The starting design is a 70-residue minibinder against ADP-ribose pyrophosphatase from a bacterium of the candidate phyla.

Target: MKTPEKLLSRRLGYKGKNITVFRDIISLKGRKLKRDLITHPGSAVILPILDLKNKTIILIRQYRYAAKMYMIEAPAGTRDKGESTLACAKREIMEETGYKARRFKKIVNFYPTPGVMNENMDVYIATGLTPAVKKPDWDEDIEVIEITLDKALNLIEKGKIRDAKTITSLLMLERLLNSKGKKPHL

Starting binder: SFGEGFDFDNEEDLELLQALLLIWLEGDDEPPNPDSYESAEDVQEHKELLVRVQARLPIVRRENRRRRGE

Predicted complex (target, then binder):
């Protein structure tokens, strides 16, 4: 039997650029519980495919203050107000990699951390890449990495790719390519 | 296009090309899907390419099994 959690009250804890933190009091099975909630507008994640036959993709490397390390990641970003995740994907690939893409296909949707926040991520593969003007912010130092899917998967195995959205996206792409490639003609 | 650089006598190439085409075409209607394609011409090109791949792939698979004695 499903017992929904019902909101009784909400207090604003913090409002930042991309997140808002609430303290909620909810009802569960007739009892009050506290839920700390971080809200987020949602994100688009892009796997740009530069070369289809060799499965060469574009990743980025950037410093992540929260983890205190450089991370190898799929290009990604937070939705602007009123922006679809597709529009976000088109904007973010250009801003972060300097490419635009002709075609986008959503391959997976997920919640990276539902226990603490409602951030939701749509993952797109993107093809038909052409150079465009990159417009990085003054505080962004993003390295663009061209890498084959097989080498990227090896970096996951070696613990060199540690970003959850990137691992999820790469593994999902690999699974789709394998399962659909082996599909019989009947 | 998706077909450039693929060897239609190579089983692994055809399997990869089939996978890419199926990823892009499955779930799409005849008109361009704005989430997947820029134009109706792209959709039609990929549909025609998929037909060619799916006609060729069983032939190449059968030939490879014959060479291995399977």

The binder's first helix lays L16, A19, L20 and I23 against a patch formed by target L52, L176, L177 and K180, while binder W24 rests on the strand residues R103, F104, K105, I125 and T127. Binder F2 and F6, in the opening loop, meet target L52. The middle loop and second helix reach target R102 to K105, and that helix also touches G181 and H185.

All structures and changes in binding described here are computed predictions, not measurements. Each variant is built from the best design so far, the incumbent, and compared with it.

## Variant 1

A19P/E38L/R61E ranks worse than the starting design. Binder P19 still touches target L177 and K180, but E61 loses the arginine's hydrogen bond to the G181 backbone, and L38 trades R102 for R103. Binder E15, L16 and Q18 also lose contacts, which may reflect proline distorting the first helix.

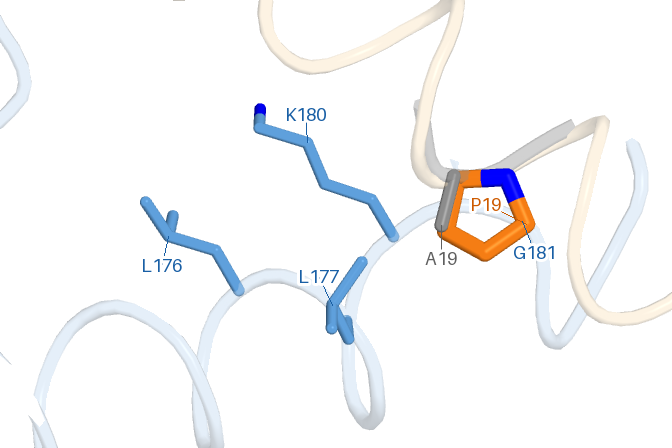
A19P is shown near target L177 and K180, with the old side chain gray, the new one orange and target residues blue. In every panel, a dashed line is a polar contact in that particular model; the description keeps to bonds found in a majority of the models.

## Variant 2

E15W/A19F ranks far worse, and no reliable binding arrangement is predicted. In the incumbent, binder E15 touches target G181 and the small A19 faces L177 and K180. Large aromatic rings may hold the helix off this surface, though either swap could be responsible.

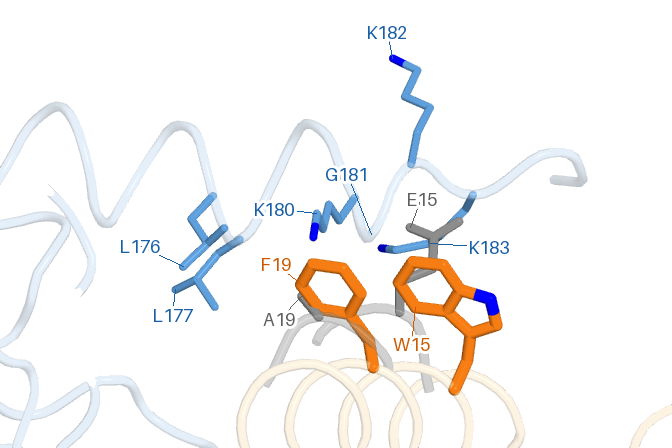
A19F and E15W are shown beside target L176, L177 and K180 to K183.

## Variant 3

W24F/P34E ranks better and becomes the incumbent. Binder F24 keeps the tryptophan's partners, target R103, F104, K105, I125 and T127. Binder E34 has no lasting contact, where proline only grazed target L86.

Nearby, binder I23 now reaches target K105 and I125, and binder D35 gains a backbone hydrogen bond with K90. The smaller ring may let the helix settle closer, or removing proline may free the loop.

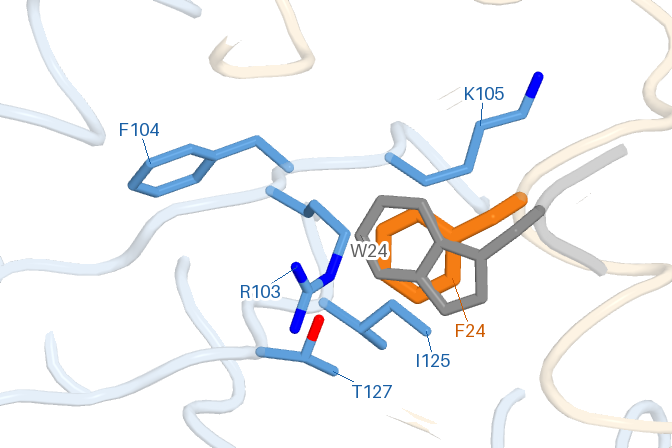
W24F is shown among target R103, F104, K105, I125 and T127.

## Variant 4

With F6R/A19G/L22E, the design ranks far worse and has no dependable placement. The swaps remove binder F6 from target L52 and K53, the A19 methyl from L177 and K180, and L22 from K180. Each gives up nonpolar surface, and glycine also tends to weaken helices, so several causes are plausible.

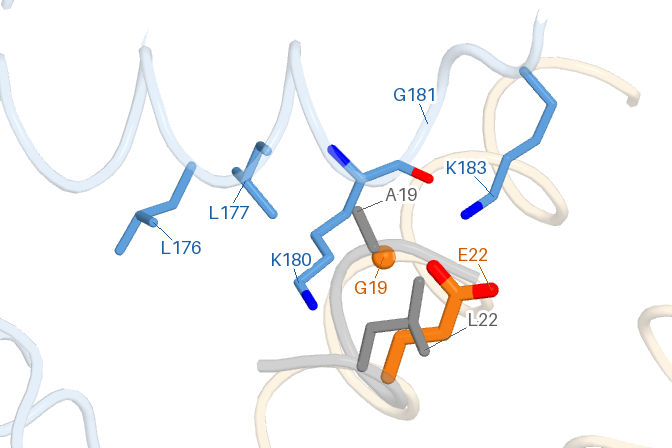
A19G and L22E are shown near target L177, K180 and K183.

## Variant 5

F2M/L20A/D35W also ranks far worse, with its position on the target uncertain. In the incumbent, binder F2 lies against target L52 and R103, L20 spans L52 and L177, and D35 makes a backbone hydrogen bond with K90. Alanine probably leaves a gap between the two target leucines, but its effect is not isolated.

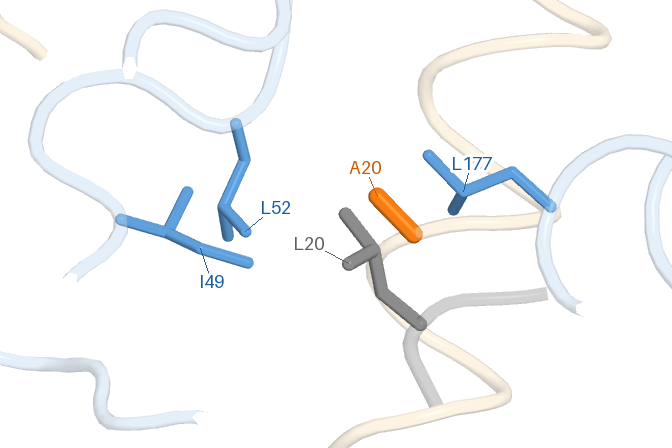
L20A is shown with target I49, L52 and L177.

## Variant 6

F2E/E38N/P58Y ranks worse. Binder E2 still touches target L52 and forms a salt bridge with R103, while Y58 keeps the contact with H185. Binder N38 stays beside target R102 but loses the salt bridge and backbone hydrogen bond that E38 makes in the incumbent. The bond from binder D35 to target K90 also disappears. The new charge pair seemingly does not cover these losses.

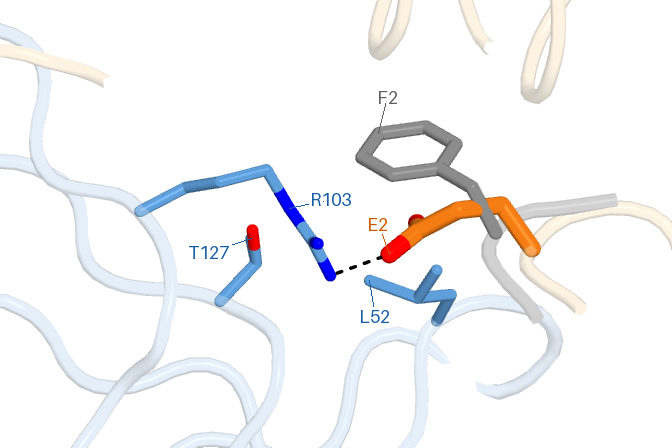
F2E is shown beside target L52, R103 and T127.

## Variant 7

A19M/Y37V ranks far worse than the incumbent, and the binder shifts on the target. Binder M19 meets target S179 and K182 instead of L177 and K180, while V37 leaves R103 for L86 and F104. Binder E15 loses target G181, and Q18 loses its hydrogen bonds to the K180 and G181 backbone. The displacement suggests that methionine is too long for the space alanine occupies.

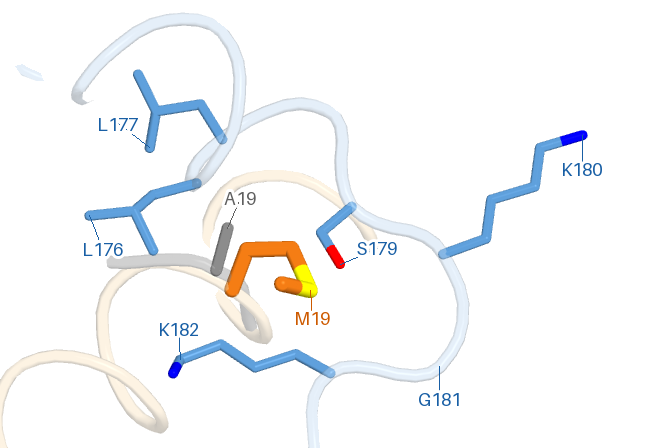
A19M is shown with target L176, L177 and S179 to K182.

## Variant 8

The conservative pair L22M/I23L ranks worse. Binder M22 moves from target K180 to K183, and L23 retains I125, L176 and K180 but loses K105. Binder D35 again loses its bond to target K90. Both new side chains are hydrophobic, so shape probably matters here as well as polarity.

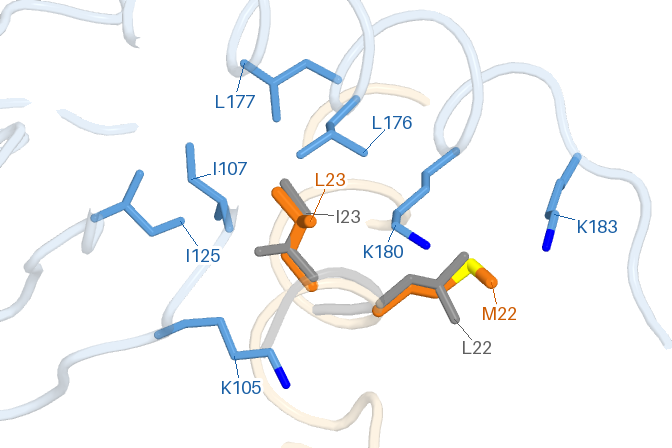
I23L and L22M are shown near target K105, I125, L176, K180 and K183.

## Variant 9

L16V/G27S/E30V ranks worse. Leucine at binder position 16 reaches target K53, K55 and L177, whereas the shorter valine only brushes L52 and K53. Binder S27, like the glycine, stays out of steady contact.

Binder V30 gains target K106 and I107, and binder E15 gains a salt bridge with K182. However, the contacts of binder I23 with target I125 and of D35 with K90 vanish. Weaker packing along the helix may outweigh the additions.

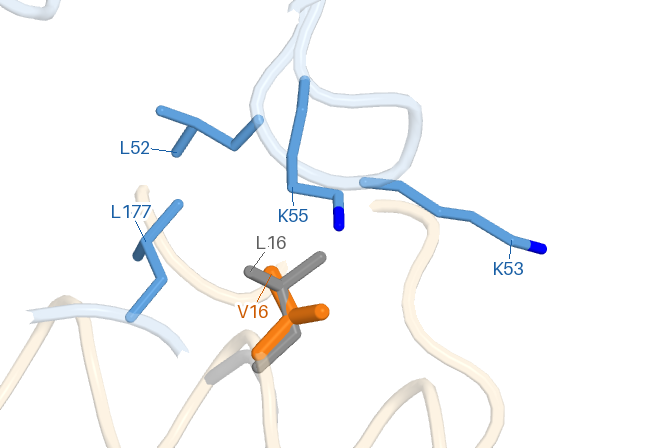
L16V is shown beside target L52, K53, K55 and L177.

## Variant 10

G5S/E15K/P58R likewise ranks worse. Binder S5 preserves the backbone hydrogen bond with target K53, but K15 hardly reaches G181, and R58 moves from H185 to L186. Binder F2 gains target T127, while I23 loses K105 and I125. Extra positive charge may be unwelcome beside the target's lysine-rich tail.

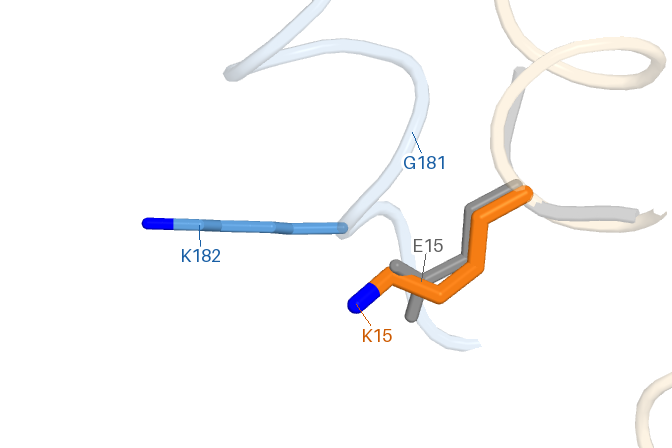
E15K is shown next to target G181 and K182.

## Variant 11

F6H/I23V/D29E ranks far worse. Binder H6 still touches target L52 and K53, V23 loses L176 while keeping its other partners, and position 29 remains without a steady contact. Binder F2 gains target T127. A more polar ring and a shorter branch could both weaken hydrophobic packing, but these modest contact changes do not explain so large a drop.

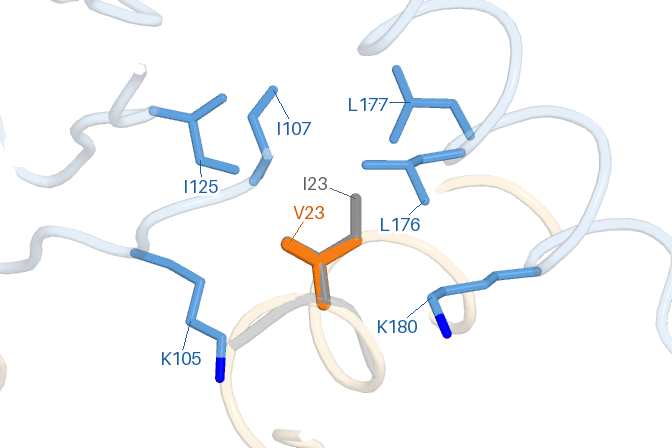
I23V is shown among target K105, I125, L176 and K180.

## Variant 12

F2M/I23W ranks far worse and cannot be placed with confidence. Binder position 2 gives up the ring that meets target L52 and R103. Tryptophan may overfill the site of binder I23 between target K105, I125, L176 and K180. Yet F2M also appears in variant 5, which fares similarly, so the methionine remains a suspect.

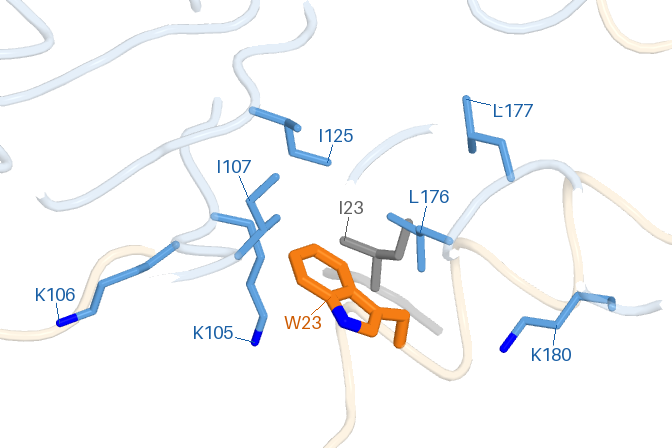
I23W is shown with target K105 to I107, I125, L176 and K180.

## Variant 13

For L20D/I23E/R61Q, the ranking is far worse and the binding arrangement is unresolved. Binder L20 and I23 cover target L52, L177, I125 and L176 in the incumbent, and burying acids there would probably cost hydration without replacing the packing. Glutamine also removes the binder arginine that hydrogen-bonds to the backbone of target G181 and K183.

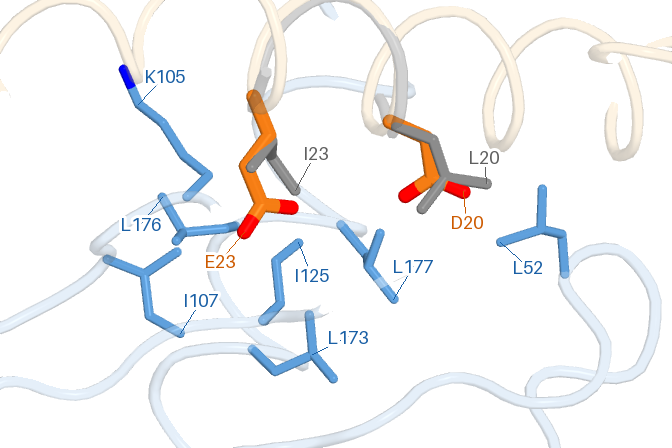
I23E and L20D are laid onto the incumbent's pose near target L52, I125, L176 and L177.

## Variant 14

E26D/E38Y/H46F ranks better and replaces the incumbent. Binder D26 keeps the backbone hydrogen bond with target K105 but gives up salt bridges to K180 and K183. Binder Y38 leaves target R102 for R103, which F46 touches as the histidine did.

Binder Y37 gains target L86 and a backbone hydrogen bond with F104, and D13 adds packing against K53. Meanwhile, binder I23 loses target K105 and I125, and F24 loses F104.

Aromatic rings can lie favorably against arginine, which may explain the gain. Merely reaching target R103 is no guarantee, since binder L38 does so in variant 1, and no swap here is tested alone.

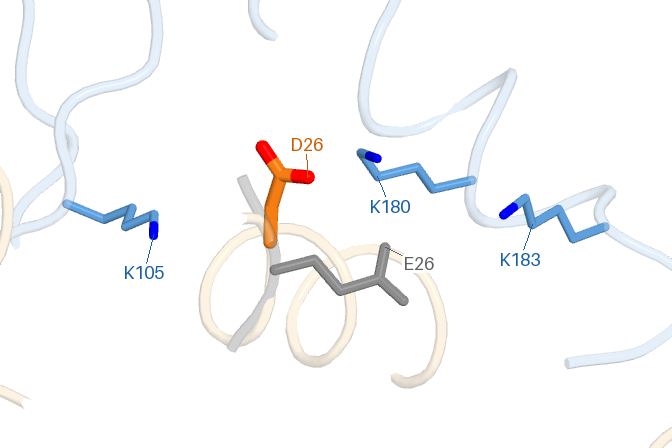
E26D is shown with target K105, K180 and K183.

## Variant 15

G3D/A40P/V43R ranks better and is carried forward. None of these binder positions, one in the opening loop and two in the second helix, holds a steady target contact before or after. The contacts therefore offer no explanation, though an effect on the binder's own shape or stability is possible.

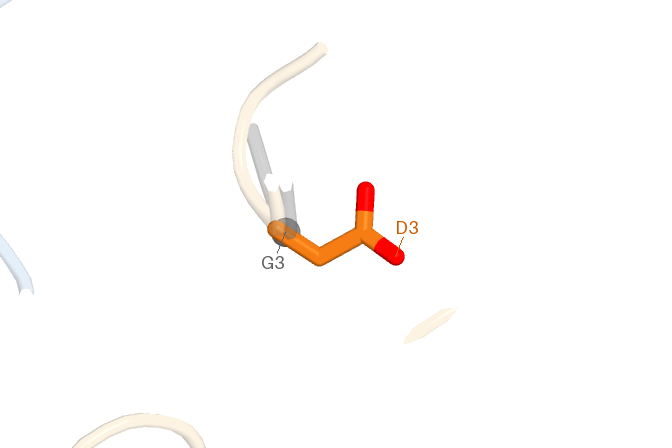
G3D is shown with no target residue close enough to be drawn.

## Variant 16

F6K/Q18M/I59V ranks far worse. Binder K6 retains target L52 but loses K53, perhaps through charge repulsion, and the backbone bond from neighboring G5 to K53 goes too. Binder M18 touches target G181 but cannot reproduce glutamine's hydrogen bonds to the K180, G181 and K183 backbone. Binder position 59 has no lasting contact in either form. Losing anchors at two separate sites plausibly accounts for the fall.

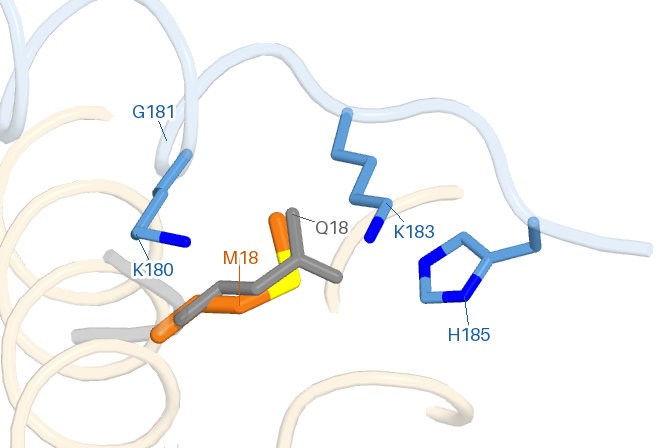
Q18M is shown beside target K180, G181, K183 and H185.

## The final design

The best design is variant 15, which carries G3D/W24F/E26D/P34E/E38Y/A40P/V43R/H46F. It ranks far better than the start, and its interface is predicted with confidence.

Final binder: SFDEGFDFDNEEDLELLQALLLIFLDGDDEPPNEDSYYSPEDRQEFKELLVRVQARLPIVRRENRRRRGE

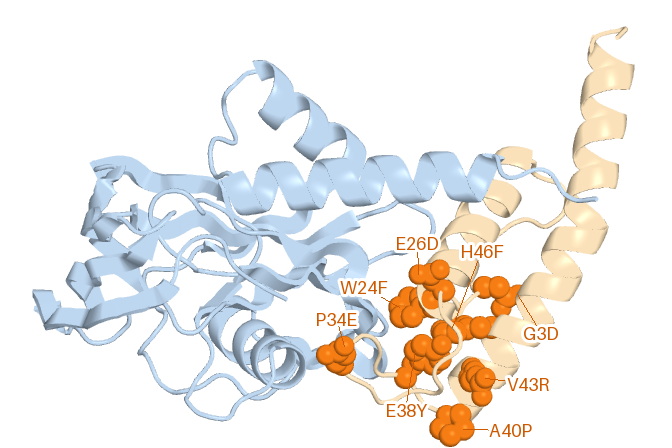
The final complex is shown with the target pale blue, the binder pale orange and the side chains that differ from the start as orange spheres.

## What the target wants

The predictions favor a closely fitted hydrophobic helix over target L52, L176, L177 and K180, with leucine at binder positions 16, 20 and 22, alanine at 19 and isoleucine at 23. Every variant altering one of these ranks worse, though always with other swaps present. Phenylalanine suits binder position 24 on the target's strands, and the best design retains it at 2 and 6 beside target L52.

Around this core, the favored design places aromatic rings at binder positions 38 and 46 against target R103, with Y37 pairing its backbone with F104. Binder Q18 and R61 donate hydrogen bonds to the backbone around target G181. Binder acids meet the target's basic rim: D13 with K53, E15 with K182, D35 with K106, and D42 with R102 and R103.

The predictions argue against bulk, glycine or proline at binder position 19, smaller or charged side chains at 20 and 23, and polar replacements for F6. New positive charges facing the target's lysines also look unfavorable, and an extra salt bridge at the edge appears a poor exchange for hydrophobic fit.